# A nanobody against a TfoX/Sxy family protein: notes on the binding loop

The target was a TfoX/Sxy family protein from Xanthomonadales; the sequence used may be one domain of it. The binder was a nanobody of 125 residues. None of the binders described here was ever made or tested, so every structure and every effect on binding is a computed prediction.

Target sequence: MTQGRASKTNLASEYVAYIADQLSAHREVQVKRFFGGVALLANNIQFAIIMKDTLYFCVHPDNRQHYLDRGMGPFTYQTAKGTVSVQRYYEVPADILEDSEILASWMDIAMVDARQ

Starting nanobody sequence: QVQLVESGGGSVQAGGSLRLSCAASGQISDDYARGWFRQAPGKEREGVAALIPGLGRTYYADSVKGRFTVSLDNAKNTVYLQMNSLKPEDTALYYCAAFRFDVETGIPTLSDAYWGQGTQVTVSA

Predicted starting complex, target first:
Amino acid sequence: MTQGRASKTNLASEYVAYIADQLSAHREVQVKRFFGGVALLANNIQFAIIMKDTLYFCVHPDNRQHYLDRGMGPFTYQTAKGTVSVQRYYEVPADILEDSEILASWMDIAMVDARQ
Amino acid sequence: QVQLVESGGGSVQAGGSLRLSCAASGQISDDYARGWFRQAPGKEREGVAALIPGLGRTYYADSVKGRFTVSLDNAKNTVYLQMNSLKPEDTALYYCAAFRFDVETGIPTLSDAYWGQGTQVTVSA
Repeated sequence: MTQGRASKTNLASEYVAYIADQLSAHREVQVKRFFGGVALLANNIQFAIIMKDTLYFCVHPDNRQHYLDRGMGPFTYQTAKGTVSVQRYYEVPADILEDSEILASWMDIAMVDARQ
Repeated sequence: QVQLVESGGGSVQAGGSLRLSCAASGQISDDYARGWFRQAPGKEREGVAALIPGLGRTYYADSVKGRFTVSLDNAKNTVYLQMNSLKPEDTALYYCAAFRFDVETGIPTLSDAYWGQGTQVTVSA
């Protein structure tokens, strides 16, 4: 048990709380942990995931260019058969979290994209 | 349409065992994951165990790995959670869930998941 020591697990919990607080300034956010990460929902729509302390928004192909223009890519992970690229979820640039108007706009787009 | 009904909760001393059952009252596609979440007071609901029937994959939270086993009886449309070597930390309201997953990526989607009402598990020292 590593409770009570500073660790990546403790920092990960703080990251999730920070992200949920930032997004909750715009819409109420529900946090549900699943096995390899965290799902974020608003109005029962899963618009985001957090994997390894990185926030990803749900992205429809029509909107991928907004992320690509800022140098962001999809969530990826390794399997025995190679790298899997999750095109449904793109990394949110950290500077977006510091601009509440832009963050709100990106979150609303992600919620729309998640329904498509 | 689909209703999930948990049973098998109760009180047990540390080191004991319980088996939770979750019967579904409607058809659930084979590409839905079936699993269990739990929520202790003041904490986020967390995934405990899940089974993805179409992939033959099971997932467990690190805190329960080796102690809990999830299984599915297709004939009864019932998912089980066998909980062995129970600890006081396992005390929580346990929810059965059925949720979509992207078979290509393995990423679950919890939007519009089916949830049961929960069954209480209390583990005393």

Residues were numbered sequentially along each chain, not by an antibody scheme.

In its modelled pose, the starting nanobody lay against target strands and loops that mixed greasy side chains with basic ones. On the framework, binder Glu44 rested against target Val31, while binder Arg45 and Gly47 each formed a backbone-to-backbone hydrogen bond with target Arg33. Arg45 also sat near target Lys32, a pairing of like charges. Binder Trp115 lay against the same lysine. From CDR2, binder Ala50 and Tyr59 covered target Phe35.

CDR3 supplied the rest. The backbone of binder Thr105 hydrogen-bonded to target Tyr77, and its side chain met target Val86. Binder Ile107 nestled against target Phe75 and Val86, and binder Pro108 against target Phe34. Binder Leu110 covered target Lys32. The backbones of Pro108 and Leu110 both hydrogen-bonded to target Gln46, and the side chain of binder Ser111 hydrogen-bonded to the backbone of that same glutamine.

## 1. Mutant L110T

With L110T introduced, the predicted affinity of the binder for the target fell, and the starting design remained the best design so far. Leu110, in CDR3, had covered the target's Lys32 while its backbone hydrogen-bonded to the target's Gln46. The model could not place the threonine version with confidence, so its contacts could not be read. A likely reason is that threonine, smaller and more polar, offered less greasy surface.

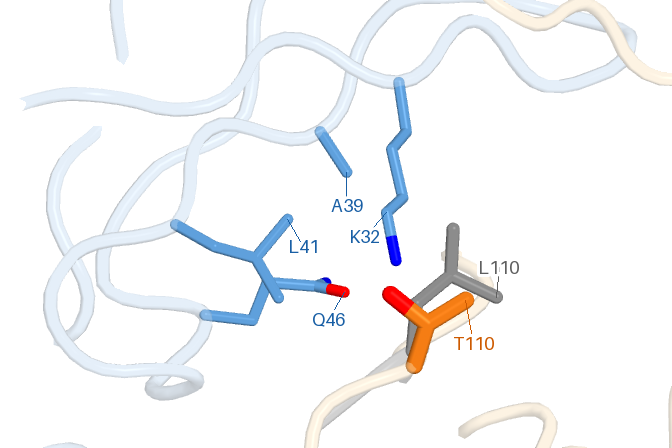
Close-up of L110T laid onto the earlier design's pose, old side chain gray, new one orange, and target residues Lys32, Ala39, Leu41 and Gln46 blue. Here and below, any dashes link polar atoms that lie close in one sampled model; the text counts only contacts that most of the models share.

## 2. Mutant G54S

The G54S variant's predicted affinity for the target increased, by a plain margin, and the replacement was carried forward. Residue 54 sits in CDR2. Neither the old glycine nor the new serine made a steady contact with the target, so the contacts do not explain the gain. Serine adds a small polar side chain, but how that helped was not visible in the model.

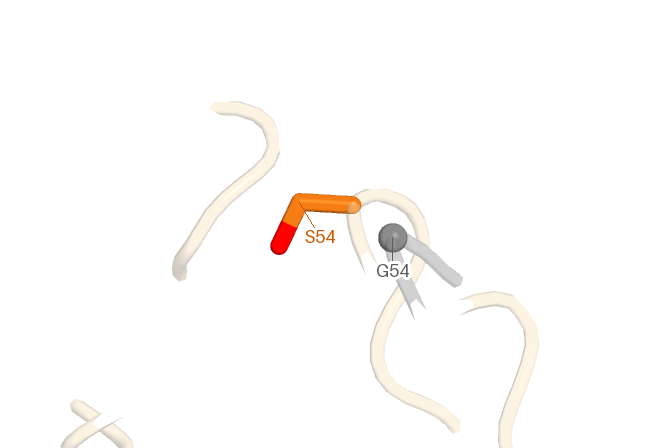
Close-up of G54S, with no target residue close enough to be drawn.

## 3. Mutant S111W

If S111W went ahead, the best design so far would be by far the better binder of the target, according to the prediction, so the replacement was dropped. Ser111, in CDR3, lay against target Ile45, and its side chain hydrogen-bonded to the backbone of target Gln46. With tryptophan there, no reliable pose emerged. The large aromatic side chain may simply have been too big for a place that had held a small one.

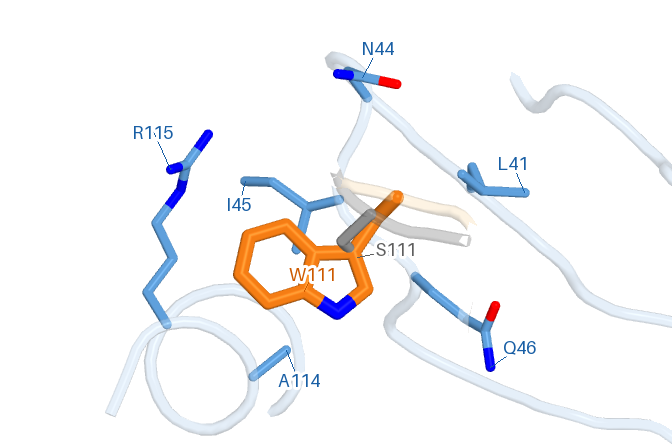
Close-up of S111W laid onto the earlier design's pose, with target residues Leu41, Asn44, Ile45, Gln46, Ala114 and Arg115.

## 4. Mutant L110N

Now, when it came to L110N, predicted binding to the target got far worse, and leucine stayed. This was the same CDR3 position as in the first mutant, where leucine covered target Lys32 and its backbone reached target Gln46. The asparagine version again had no dependable pose. Asparagine is strongly polar, and together with the threonine result this suggests that the position favors a greasy side chain.

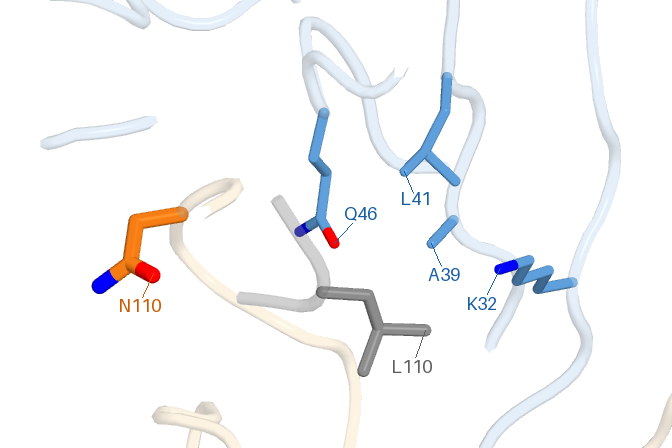
Close-up of L110N laid onto the earlier design's pose, with target residues Lys32, Ala39, Leu41 and Gln46.

## 5. Mutant T109D

With T109D introduced, the predicted affinity of the binder for the target rose by a large margin, and the replacement joined G54S in the best design so far. Residue 109 sits in CDR3, beside target Gln46. Both the threonine and the aspartate made only slight contact with that glutamine, so the contacts do not account for the size of the gain. The clearest chemical difference was the new negative charge, which may have suited this part of the complex.

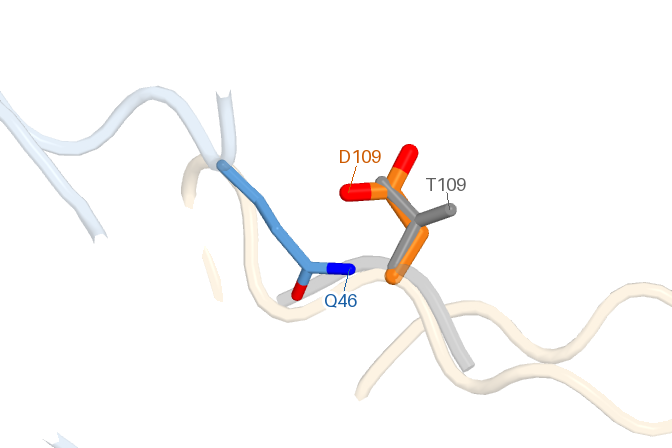
Close-up of T109D, with target residue Gln46.

## 6. Mutant S111R

The S111R variant's predicted affinity for the target decreased by a large margin, and serine was kept. In the best design so far, Ser111 still touched target Ile45 and hydrogen-bonded through its side chain to the backbone of target Gln46. The arginine version could not be positioned confidently. Like tryptophan before it, arginine is much larger than serine, and its bulk may have been poorly tolerated.

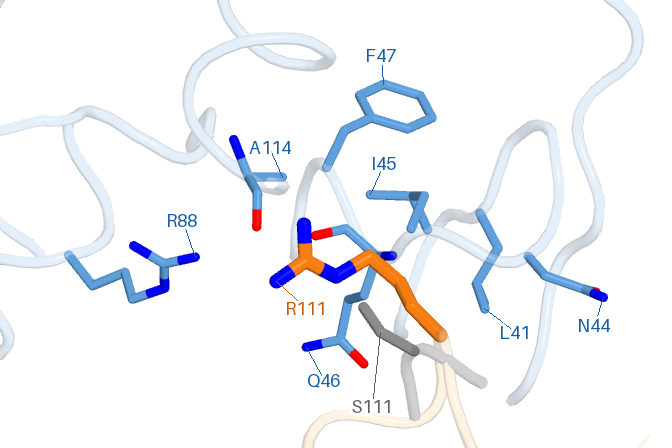
Close-up of S111R laid onto the earlier design's pose, with target residues Leu41, Asn44, Ile45, Gln46, Phe47, Arg88 and Ala114.

## 7. Mutant G106N

If G106N went ahead, the best design so far would be outperformed as a binder of the target, plainly though not hugely, according to the prediction. The replacement was therefore carried forward with G54S and T109D. Gly106, in CDR3, had only brushed target Tyr77; Asn106 formed a hydrogen bond with that tyrosine. The new polar contact is a reasonable explanation for the gain, since glycine has no side chain with which to make one.

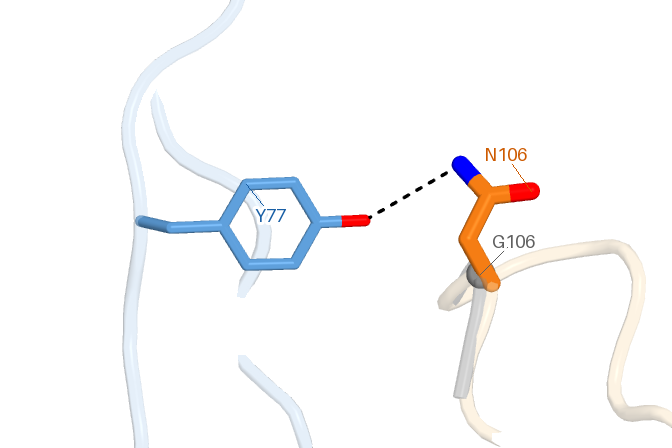
Close-up of G106N, with target residue Tyr77.

## 8. Mutant D112S

Now, when it came to D112S, predicted binding to the target got far worse, and the aspartate stayed. Asp112, near the end of CDR3, had shared a backbone-to-backbone hydrogen bond with target Asn44. Ser112 made no steady contact. Nearby, binder Thr105 lost its contact with target Val84, and binder Ser111 lost target Ile45. The loss of these contacts fits the poorer prediction, perhaps because the charged aspartate had helped to settle the loop.

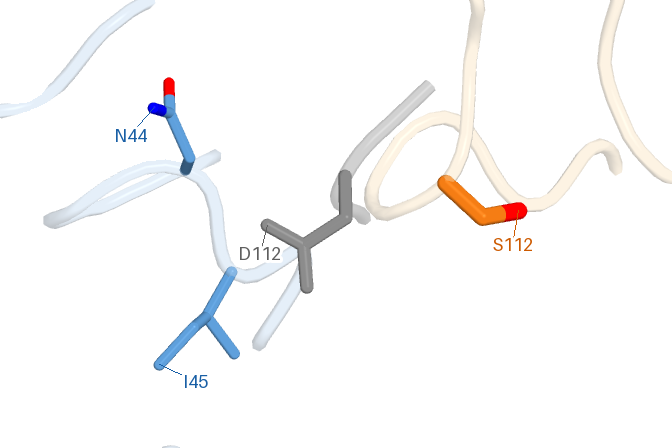
Close-up of D112S, with target residues Asn44 and Ile45.

## 9. Mutant D109T

With D109T introduced, the predicted affinity of the binder for the target fell by a large margin, so Asp109 was retained. This replacement put the starting residue back, now alongside Ser54 and Asn106. Contact with target Gln46 was slight either way, but binder Ser111 lost target Ile45 and binder Asp112 lost its backbone bond with target Asn44. The result agreed with the earlier gain from T109D, and again the missing negative charge is the likeliest difference.

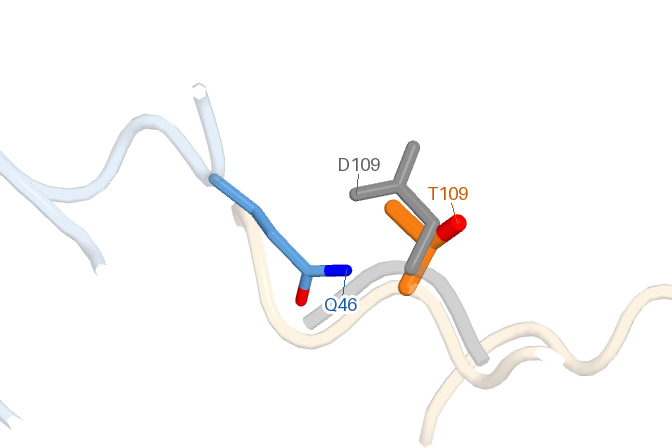
Close-up of D109T, with target residue Gln46.

## 10. Mutant T105L

The T105L variant's predicted affinity for the target decreased by a large margin, and the threonine was kept. Thr105, in CDR3, made a backbone hydrogen bond to target Tyr77 and lay against target Val84 and Val86. Leu105 kept the backbone bond and the contact with Val86 but lost Val84, while binder Asn106 came to rest against Tyr77. Leucine is greasy, as the valines are, but it is larger than threonine and may have been too big here.

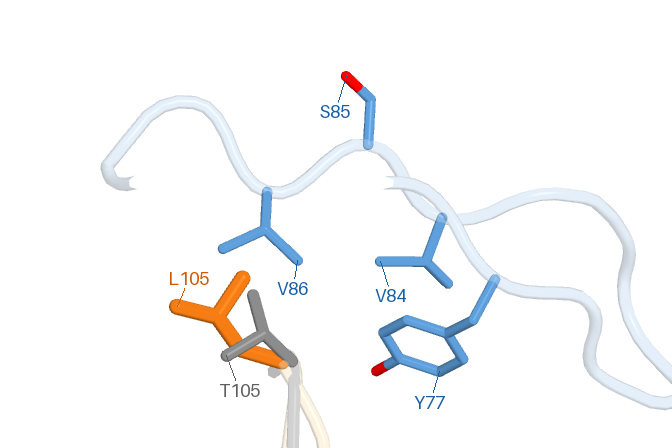
Close-up of T105L, with target residues Tyr77, Val84, Ser85 and Val86.

## 11. Mutant D109W

If D109W went ahead, the best design so far would be much the better binder of the target, according to the prediction, so Asp109 stayed. Trp109 gained firm contact with target Gln46 and Ala114, where the aspartate had touched Gln46 only slightly. Yet binder Thr105 lost target Val84, binder Ile107 lost target Val86, and binder Ser111 lost target Ile45. More contact at one residue did not make up for this. Tryptophan, like threonine, lacks the negative charge that the prediction seemed to favor.

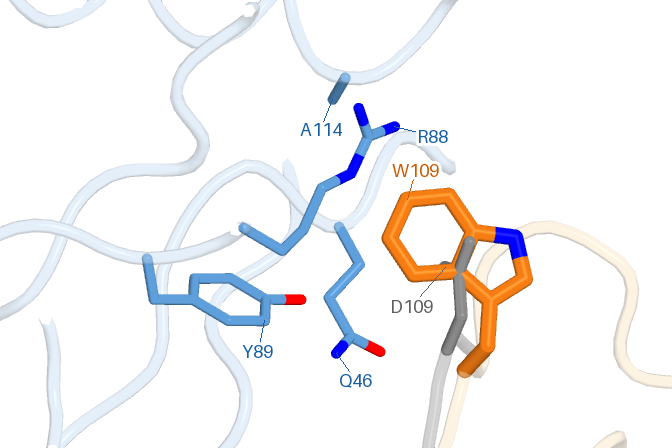
Close-up of D109W, with target residues Gln46, Arg88, Tyr89 and Ala114.

## 12. Mutant T105A

Now, when it came to T105A, predicted binding to the target stayed about where it was, and without a gain the replacement was not carried forward. Ala105 still touched target Val86 but gave up Val84 and its backbone bond to target Tyr77. The backbone of binder Glu104 made a bond to Tyr77 instead, and binder Ile107 shifted from target Phe75 and Val86 toward Phe34 and Ile49. Small alanine was tolerated where larger leucine was not, which suggests that size matters here.

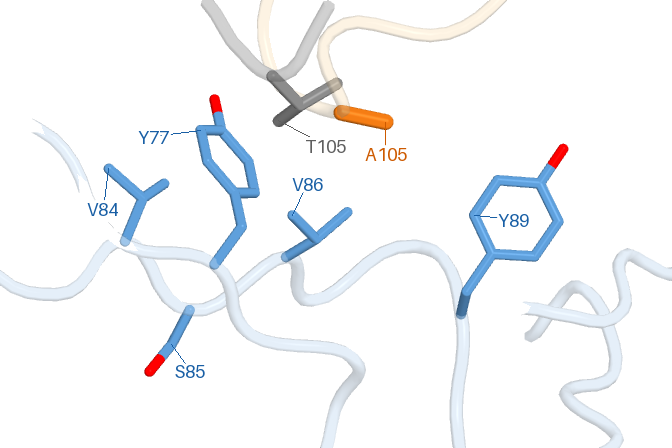
Close-up of T105A, with target residues Tyr77, Val84, Ser85, Val86 and Tyr89.

## 13. Mutant I107A

With I107A introduced, the predicted affinity of the binder for the target fell by a large margin, and the isoleucine was kept. Ile107, in the middle of CDR3, had sat among target Phe75, Val86 and Tyr89. No trustworthy pose was found for the alanine version. Alanine is also nonpolar but far smaller, so it probably could not fill the space among these greasy and aromatic side chains.

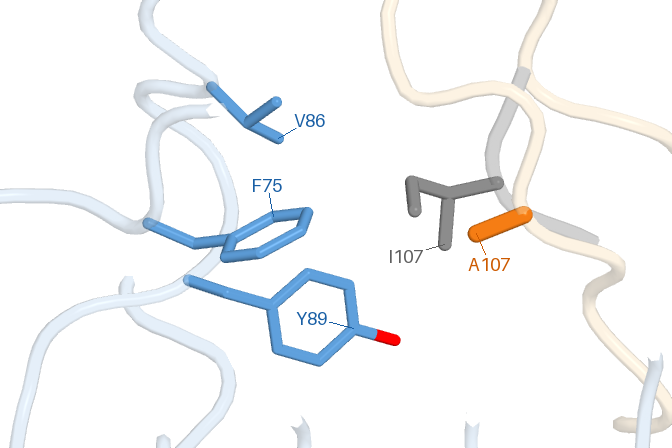
Close-up of I107A, with target residues Phe75, Val86 and Tyr89.

## 14. Mutant D112K

The D112K variant's predicted affinity for the target decreased by a large margin, and Asp112 stayed. As with serine, the lysine made no steady contact, and the backbone-to-backbone bond with target Asn44 was gone. Binder Thr105 also lost target Val84, and binder Ile107 traded target Val86 for Ile49. Lysine reverses the aspartate's charge and serine removes it; neither suited the position, so the negative charge itself may matter.

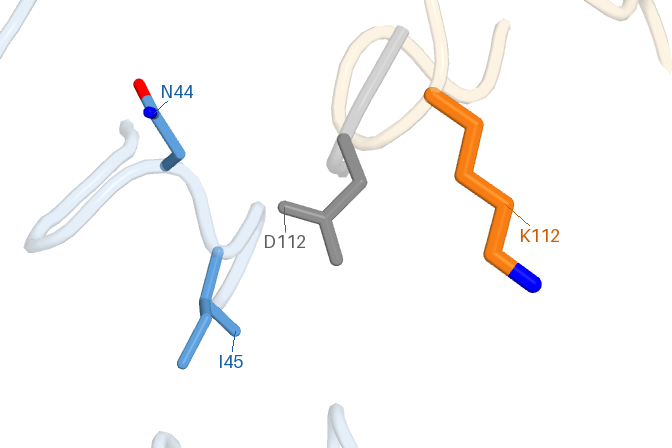
Close-up of D112K, with target residues Asn44 and Ile45.

## 15. Mutant D109F

If D109F went ahead, the best design so far would be by far the better binder of the target, according to the prediction, and Asp109 was retained. Phe109 touched target Gln46, Arg88 and Tyr89, but only lightly. Meanwhile, binder Thr105 lost target Val84 and binder Asp112 lost its backbone bond with target Asn44. Phenylalanine is large, aromatic and uncharged; as with threonine and tryptophan, the absence of negative charge is the shared feature.

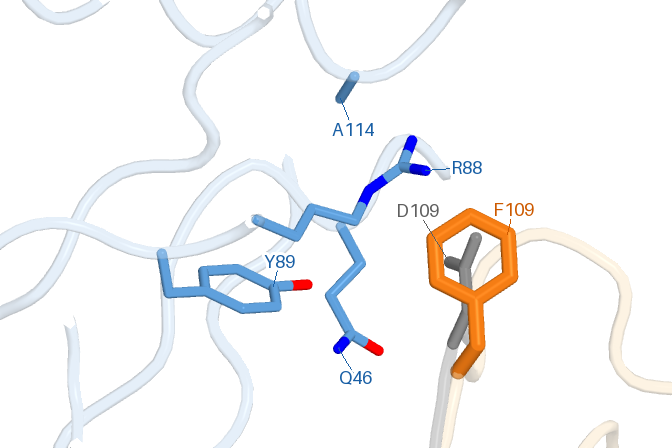
Close-up of D109F, with target residues Gln46, Arg88, Tyr89 and Ala114.

## 16. Mutant S111G

Now, when it came to S111G, predicted binding to the target stayed about where it was, and serine was kept for want of a gain. Gly111 gave up the side-chain hydrogen bond to the backbone of target Gln46 and only grazed target Leu41, Asn44, Ile45 and Gln46. Binder Arg45 settled against target Lys32. The serine's hydrogen bond therefore did not seem essential to the prediction.

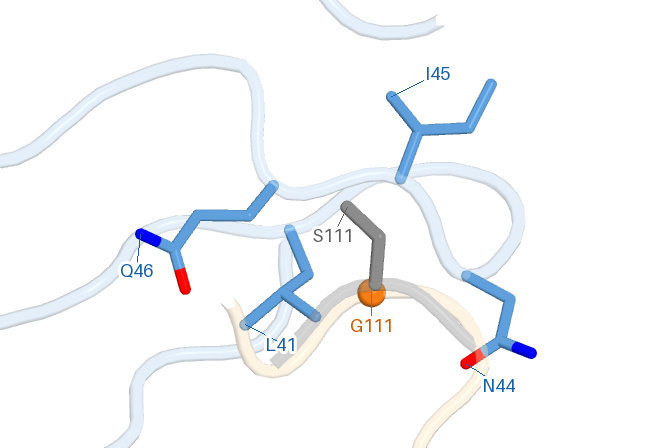
Close-up of S111G, with target residues Leu41, Asn44, Ile45 and Gln46.

## 17. Mutant S111A

With S111A introduced, the predicted affinity of the binder for the target fell by a large margin, and serine stayed. Ala111 lost the side-chain bond to target Gln46 and the contact with target Ile45, though its backbone now hydrogen-bonded to target Asn44. Binder Asp112 lost its own bond to Asn44, and binder Thr105 lost target Val84. Losing the serine's hydroxyl cannot be the whole reason, because glycine lacks it too; the contacts leave the difference between alanine and glycine unsettled.

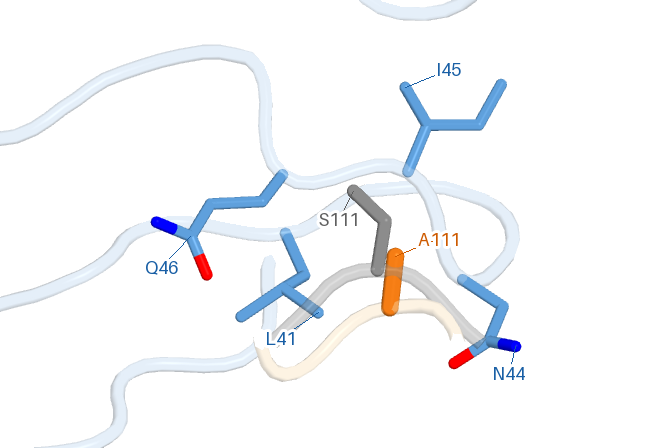
Close-up of S111A, with target residues Leu41, Asn44, Ile45 and Gln46.

## 18. Mutant S111P

The S111P variant's predicted affinity for the target decreased by a large margin, and the replacement was not carried forward. Proline cannot supply the serine's side-chain hydrogen bond to target Gln46, but neither could the tolerated glycine. The model gave no pose firm enough to read, so the cause remained open.

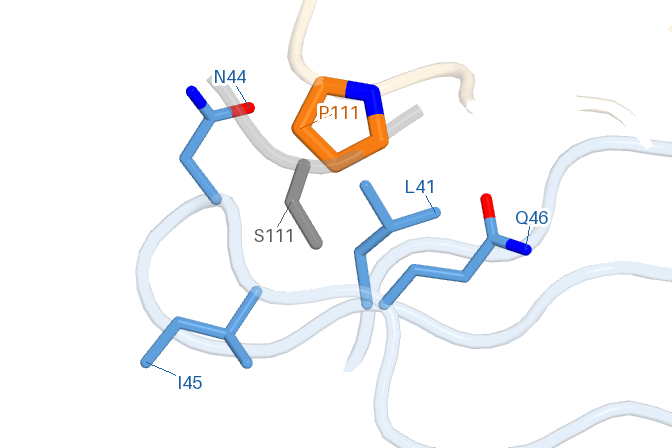
Close-up of S111P laid over target residues Leu41, Asn44, Ile45 and Gln46.

## The design that came out best

The best design overall carried G54S, T109D and G106N, and its predicted affinity was far above that of the starting nanobody. Its modelled interface was confident. Beyond the contacts already described, binder Glu44 now formed a salt bridge with target Arg33, which cannot be credited to any single replacement.

Final nanobody sequence: QVQLVESGGGSVQAGGSLRLSCAASGQISDDYARGWFRQAPGKEREGVAALIPSLGRTYYADSVKGRFTVSLDNAKNTVYLQMNSLKPEDTALYYCAAFRFDVETNIPDLSDAYWGQGTQVTVSA

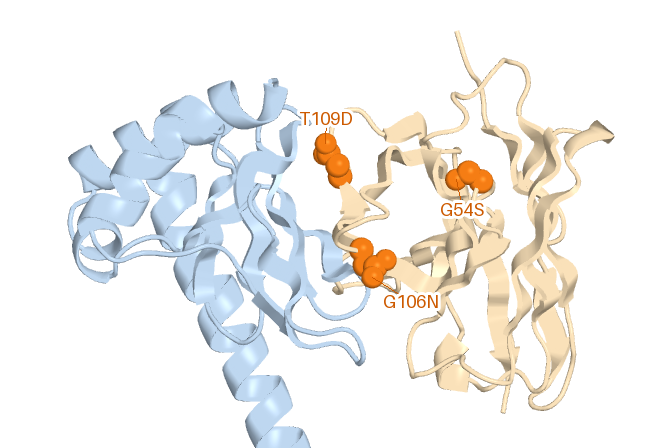
The whole final complex, with the target pale blue, the binder pale orange, and the side chains that differ from the start shown as orange spheres.

## What this target wants from a binder

The predictions favor a CDR3 that combines greasy anchors with well-placed polar and acidic residues. Position 107 wants a large nonpolar side chain such as isoleucine, set among target Phe75, Val86 and Tyr89; alanine is too small. Position 110 wants leucine over target Lys32, not polar threonine or asparagine. Position 105 seems to need a small side chain: threonine and alanine served about equally well, and leucine did not.

Position 106 gains from asparagine, which can hydrogen-bond with target Tyr77. Positions 109 and 112 both favor aspartate over every alternative tried, and uncharged or basic replacements are best avoided there, though the contacts only partly show why. Position 111 accepts serine or glycine, but not alanine, proline, arginine or tryptophan, a pattern that neither size nor hydrogen bonding fully explains. In CDR2, serine is favored over glycine at position 54 for reasons the model does not reveal.

The framework contacts with target Val31, Lys32 and Arg33, and the CDR2 contacts with target Phe35, were present from start to finish but never varied, so their importance is still untested. The broader lesson is that added contact is not enough: at position 109, a tryptophan that touched more of the target was still predicted to bind far worse than a small aspartate.